# Side-chain swaps in a minibinder against a SnoaL-like protein

The target is a SnoaL-like domain-containing protein from Hypoxylaceae.

Target sequence: MSSTDDLRSTMESTLLALLDTQAISPSNRDASRIVALMTPECKWFIKPDSFIAKYPFIKSPRTVADEEMHLAREIAALEESRVKILDSVVDAPARKASARVEHWTKYTNSERSTMEICWYFDFTDDGKKVSRVVEFIDTAVSSKVLEDMAKAGYKMKEEAEAAGK

Starting binder: SERLARLLDEAKEIAKKLDSADSFSDVDTASEAWDLYFDLKAELKKNKDAPEEVRAAIEDAAELVLTKMLQAFENN

Modelled complex:
């Protein structure tokens, strides 16, 4: 009997469905889709811990409700985003999987940006839902965007102070 | 619109809170600012065909909110 192969296929389907919720297009703008894929007590982590320590307003972990609300805000703000799985591993006996995923995003009046995110999942025994999600983000890209904005504001303050002697 | 005017006022108010905040109240206020940043980006998308002064006002508000939020944690 190949029940492990059936479980692995189910886990793969759940993984693909969850990652598809992160691909935002005219036909895919419903944040509530993640709720059916998560257990009620599922925790959604944004990692690494050092990034969250620096920017603690980026909540980690998030509840199901927190993540649905955040995803709804992202959907409202984004013109489009896409995901491309670069690599994945599914360990059916362990009920775990990981994926390295390329994300790109387009905001209004901004250039497209890309980021690799490593995803880690814990699954229910039947593989149909996730009980834990980890997004390990590209801190180089994320930090550069945030720091460039801070430098711009800081530089304008220095210029104003110099002019006002 | 009434929603746009409200969001622009909220950006000014939250920026003032972040200028004067202590570390723990900074986190809650900055979390609200983070949400407002995305709301302003969504408003820009809705107004992409609006006059330049409207689009610039939304962009300036989003930049103000993000800048103040990051400045509150610059030394972490």
């Amino acid at each position: 009997m190949s029940s492990t192969d059936d479980l692995r296929s189910t886990m793969e389907s759940t993984l693909l469905a969850l990652l598809d919720t992160q691909a935002i297009s005219p036909s895919n703008r419903d944040a509530s889709r993640i709720v059916a894929l998560m257990t009620p007590e599922c925790k959604w982590f944004i990692k690494p811990d050092s990034f969250i320590a620096k920017y603690p307003f980026i909540k980690s972990p998030r509840t199901v409700a927190d993540e649905e609300m955040h995803l709804a805000r992202e959907i409202a703000a984004l013109e489009e985003s896409r995901v491309k799985i670069l690599d994945s591993v599914v360990d059916a006996p362990a009920r775990k999987a990981s994926a390295r995923v390329e994300h790109w995003t387009k905001y209004t009046n901004s250039e497209r940006s890309t980021m690799e995110i490593c995803w880690y999942f814990d699954f229910t025994d039947d593989g149909k839902k996730v009980s834990r999600v980890v997004e390990f983000i590209d801190t180089a890209v994320s930090s550069k965007v945030l720091e460039d904005m801070a430098k711009a504001g800081y530089k304008m303050k220095e210029e104003a102070e110099a002019a006002g002697k | 619109s009434e929603r746009l005017a409200r969001l622009l006022d909220e950006a000014k108010e939250i920026a003032k809170k972040l200028d004067s905040a202590d570390s723990f109240s900074d986190v809650d206020t900055a979390s609200e600012a983070w949400d407002l940043y995305f709301d302003l980006k969504a408003e820009l998308k809705k107004n992409k065909d609006a006059p330049e002064e409207v689009r610039a006002a939304i962009e300036d508000a989003a930049e103000l909110v993000l800048t103040k939020m990051l400045q509150a944690f610059e030394n972490n």

All structures and binding effects here are computed, and only experiments could confirm them.

## 1. A42D and Q71F

The modelled interface deteriorates sharply with this pair. In binder helix 2, Ala42 rests against the target's Ala76 and Ala77, while Gln71 in helix 3 only grazes target Tyr154. The mutant has no reliable docked structure. A carboxylate may fit poorly against two alanines, though the swaps are not tested separately.

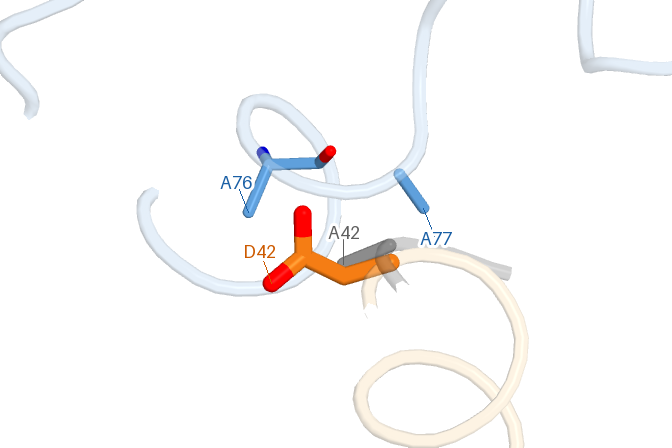
A42D beside target Ala76 and Ala77, with the old side chain gray, the new one orange and target residues blue. These views use one predicted model apiece and draw its polar contacts as dashes; a bond that most other predictions lack is treated as absent in the text.

## 2. L44V and L66Q

Here the modelled interface deteriorates badly. Binder Leu44 (helix 2) normally meets target Thr108, and Leu66 (helix 3) meets target Met149. The mutant cannot be placed with confidence. Putting a polar amide against methionine is one plausible cause.

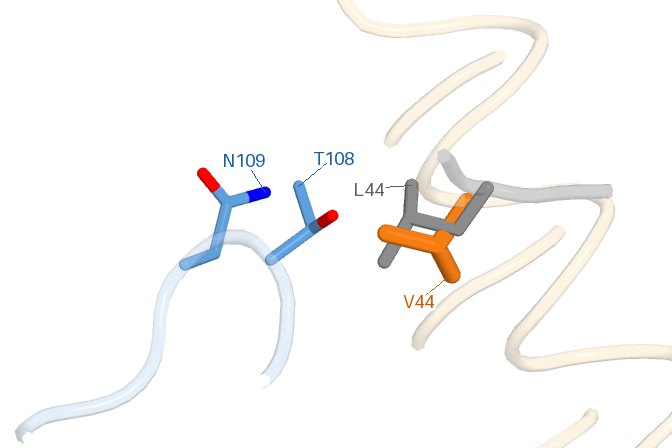
L44V with target Thr108 and Asn109.

## 3. T67Q and N76V

These swaps leave the modelled interface essentially unchanged, so the starting design remains the incumbent. In helix 3, Thr67 skims target Met149 and Gly153, whereas the longer glutamine lies against Ala150, Gly153 and Tyr154. At the binder's tail, valine gives up Asn76's contact with target Lys54. The effects may cancel, or both may be minor.

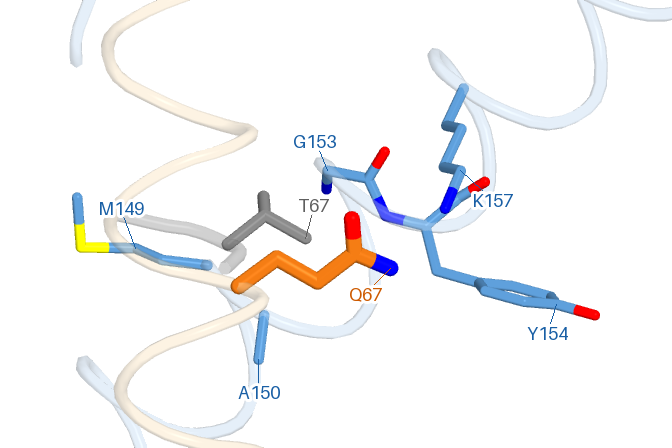
T67Q near target Met149, Ala150, Gly153 and Tyr154.

## 4. A30G, L44N and K48E

With all three, the modelled interface deteriorates. Glycine in helix 2 loses most of Ala30's contact with target Phe57. Asn44 still meets target Thr108, but the loop residue Glu48 drops lysine's faint contact there. Binder Lys41 and Ala42 also lose target Tyr107 and Ala77, respectively, although Phe38 gains Tyr107. No single swap can be blamed.

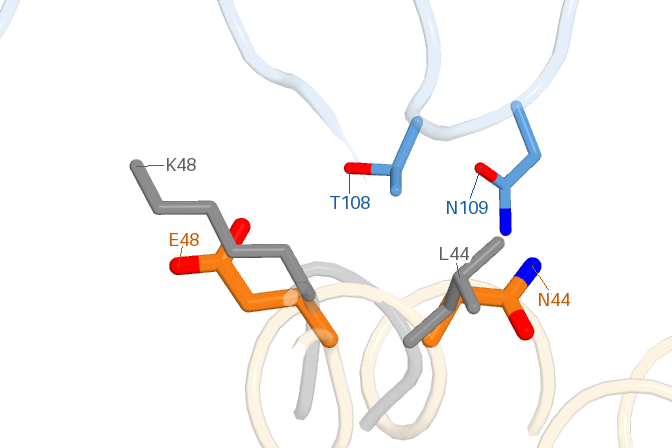
L44N and K48E with target Thr108 and Asn109.

## 5. W34Y and A42E

A severe deterioration of the modelled interface follows. Trp34 in helix 2 covers target Phe57 and Ile58, but the mutant yields no trustworthy complex to compare. Tyrosine keeps an aromatic ring, so suspicion falls more on the second appearance of an acid at position 42.

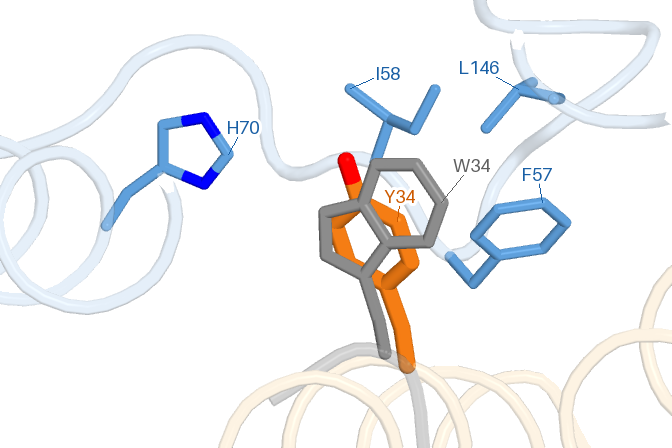
W34Y among target Phe57, Ile58, His70 and Leu146.

## 6. D35N and K45S

The modelled interface deteriorates after these helix 2 swaps. Asn35 still touches target Arg73 but cannot form aspartate's salt bridge. Lys45 reaches target Glu79 and hydrogen-bonds to the backbone of Ile75, Ala76 and Leu78, while the short serine merely brushes Ala76 and Thr108. Those losses probably outweigh a new bond from binder Lys41 to the target's Thr108 backbone.

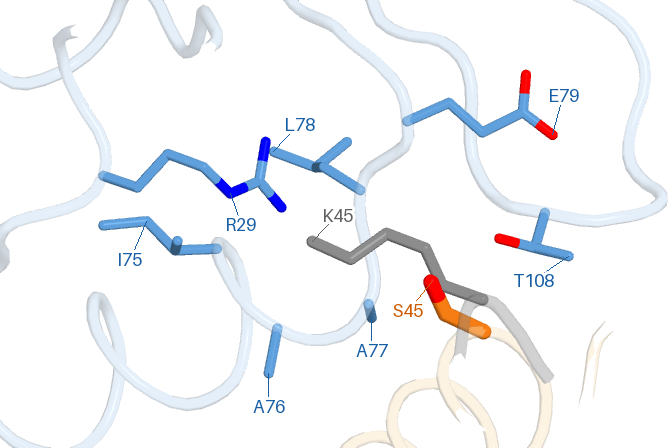
K45S facing target Arg29, Ile75 through Glu79, and Thr108.

## 7. A42E and L70I

This combination makes the modelled interface deteriorate drastically. Leu70 in helix 3 sits among target Tyr55, Phe57, Leu146 and Ala150, and the mutant's binding mode is unresolved. Every mutant with an acid at 42 has now lost its docking, which suggests that the target's alanine patch rejects a larger, charged partner.

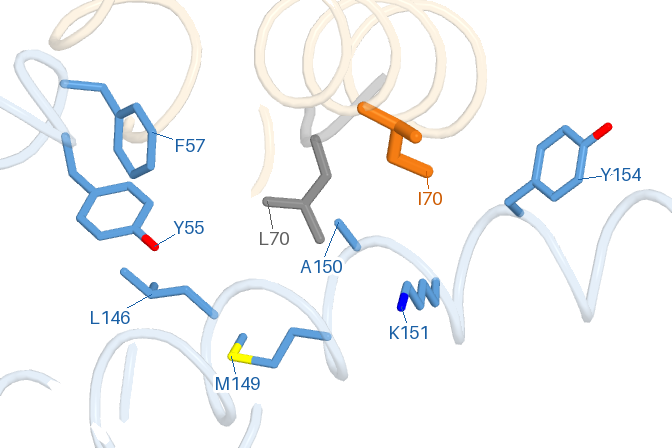
L70I near target Tyr55, Phe57, Leu146 and Ala150.

## 8. S31H and M69V

The modelled interface improves, and this mutant becomes the incumbent. Ser31 in helix 2 hardly reaches target Phe57. Histidine lies against Phe57 and Lys59 and hydrogen-bonds to the backbone of Pro56. In helix 3, Val69 keeps methionine's Phe57 contact. Binder Val27 and Phe73 lose target Pro56 and Phe57, respectively. Histidine's polar ring seems well suited to this loop, though its contribution is not isolated.

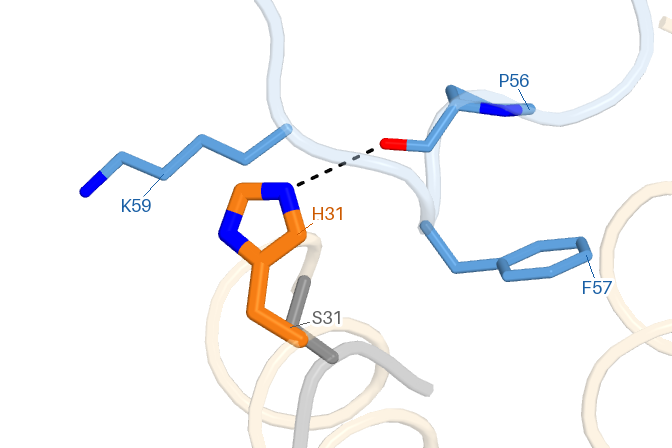
S31H with target Pro56, Phe57 and Lys59.

## 9. K45R and L70I

Together these improve the modelled interface, and both are carried forward. Arg45 retains the Glu79 contact and the Ala76 backbone bond, loses lysine's other backbone bonds, and remains near the target's like-charged Arg29. Ile70 keeps target Phe57, Leu146 and Ala150 but leaves Tyr55.

The gain may arise elsewhere, since binder Phe38, Thr67 and Phe73 pick up target Glu74, Ala150 and Phe57, respectively. Isoleucine's acceptance here also points to A42E as the problem in mutant 7.

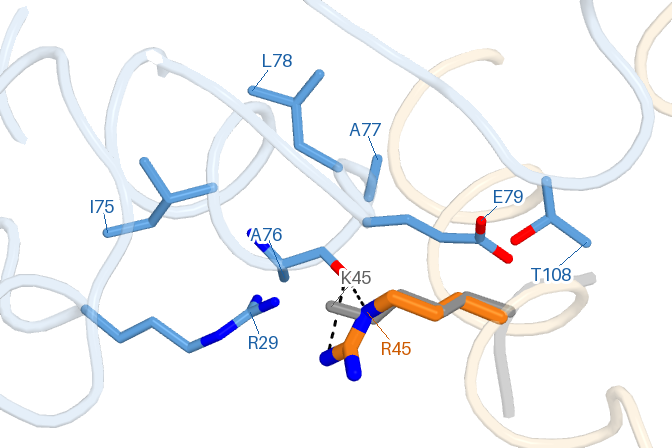
K45R facing target Arg29, Ala76, Leu78 and Glu79.

## 10. D35Q and T67S

The modelled interface holds about steady, and the incumbent stays. Gln35 touches target Arg73 without a salt bridge. Ser67 loses the backbone bond to target Ala150 and the Tyr154 contact that threonine makes in the incumbent. Binder His31 shifts its bond from target Pro56 to Phe57. Apparently Asp35's charge is dispensable here, which makes K45S the likelier liability in mutant 6.

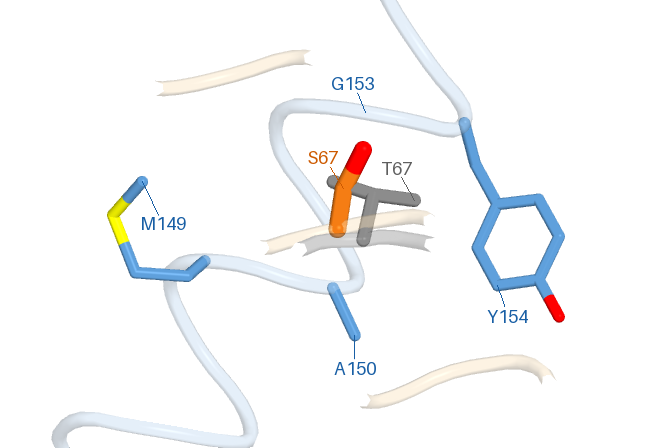
T67S near target Met149, Ala150, Gly153 and Tyr154.

## 11. R45E and D60Y

For this mutant, the modelled interface deteriorates steeply. Glu45 gains a salt bridge with target Arg29 and a hydrogen bond to Thr108, but loses the Ala76 backbone bond and brings negative charge near Glu79. In helix 3, Tyr60 rests on target Met156, which aspartate scarcely reaches. Complementing the backbone carbonyls and Glu79 may matter more than pairing with Arg29.

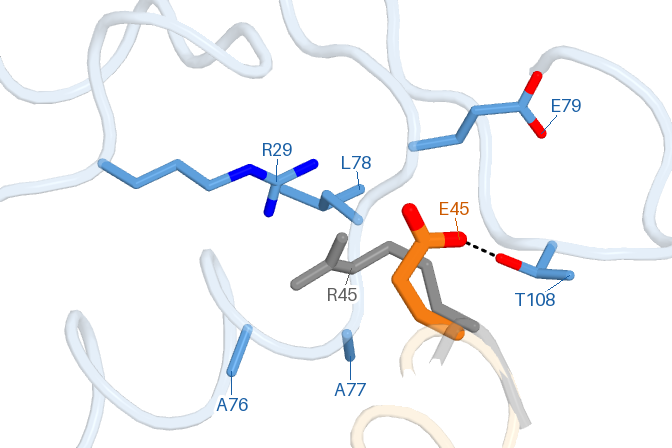
R45E with target Arg29, Ala76, Glu79 and Thr108.

## 12. A30L and L66K

Again the modelled interface deteriorates greatly, with no dependable binding mode. Leucine adds bulk where Ala30 meets target Phe57, and lysine puts charge where Leu66 meets target Met149. Either could matter, but the similar result with L66Q suggests that Met149 prefers a nonpolar neighbour.

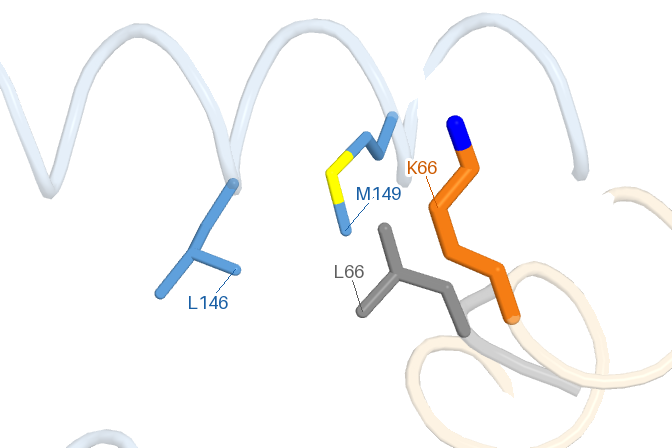
L66K beside target Leu146 and Met149.

## 13. A30G, W34Y and L44A

This trio improves the modelled interface and gives a new incumbent. Gly30 and Ala44 keep only faint contact with target Phe57 and Thr108, respectively. Tyr34 holds Phe57 and Ile58 but loses tryptophan's contact with Leu146. Binder Lys41 trades target Tyr107 for a Thr108 backbone bond, and Glu59 settles against target Asn109. Smaller side chains may let the helices seat better, though the contacts do not show which swap helps.

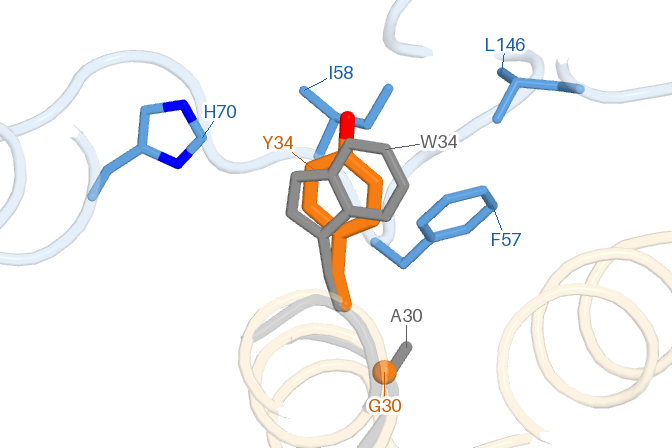
W34Y and A30G near target Phe57, Ile58, His70 and Leu146.

## 14. R45L, L66A and F73M

Relative to the incumbent, the modelled interface deteriorates. Leu45 still touches target Glu79, but its side chain cannot hydrogen-bond to Ala76. Ala66 keeps target Met149, and Met73 in helix 3 keeps phenylalanine's contacts with target Pro56 and Phe57. The lost bond and reduced hydrophobic bulk could both contribute.

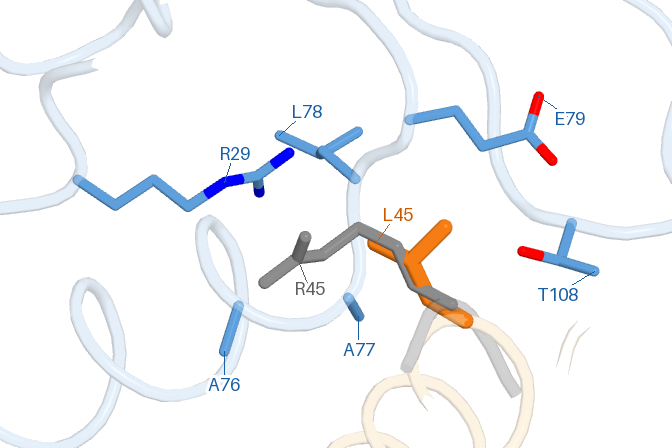
R45L with target Arg29, Ala76 and Glu79.

## 15. G30F and K41L

These helix 2 swaps cause the modelled interface to deteriorate. Phe30 makes fuller contact with target Phe57 than glycine does, but binder Ile70 loses that same ring. Leu41 exchanges lysine's bond to the target's Thr108 backbone for contact with Ala77 and Tyr107. The added nonpolar surface apparently fails to repay those losses.

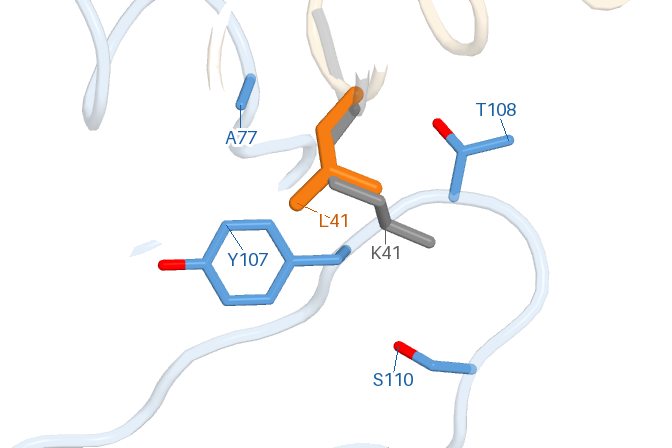
K41L near target Ala77, Tyr107 and Thr108.

## What the target wants

The best design is mutant 13, which carries A30G, S31H, W34Y, L44A, K45R, M69V and L70I. Its modelled interface is confidently predicted and greatly improved over the start.

Final binder: SERLARLLDEAKEIAKKLDSADSFSDVDTGHEAYDLYFDLKAEARKNKDAPEEVRAAIEDAAELVLTKVIQAFENN

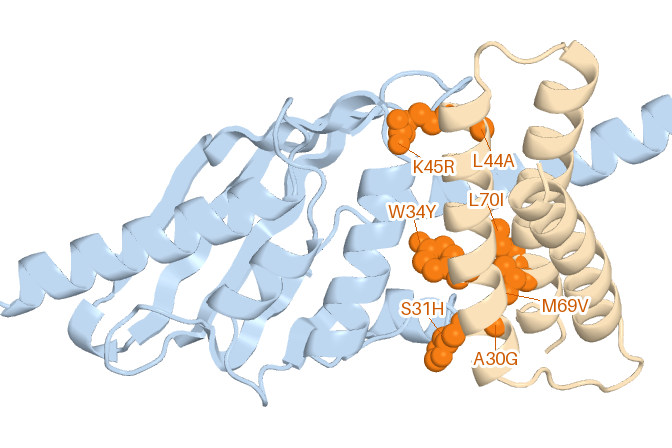
The final complex, with the target pale blue, the binder pale orange and side chains that differ from the start as orange spheres.

The predictions favor surrounding target Phe57 with rings and nonpolar side chains: binder His31, Tyr34, Val69, Ile70 and Phe73. They also favor a hydrophobic residue at binder position 66, facing target Met149. Binder Phe38, never varied, spans target His70, Arg73, Glu74 and Tyr107.

For polar contacts, the favored design uses His31, Lys41 and Arg45 to bond to the target backbone, and Glu59 to bond to target Asn109. Binder Asp35 and Asp39 pair with target Arg73, although the charge at 35 looks optional.

Since the swaps always come in groups, individual preferences remain inferences. The predictions favor keeping binder positions 30, 42 and 44 small and 45 long and basic, while avoiding acids at 42 or 45 and polar or charged side chains at 66.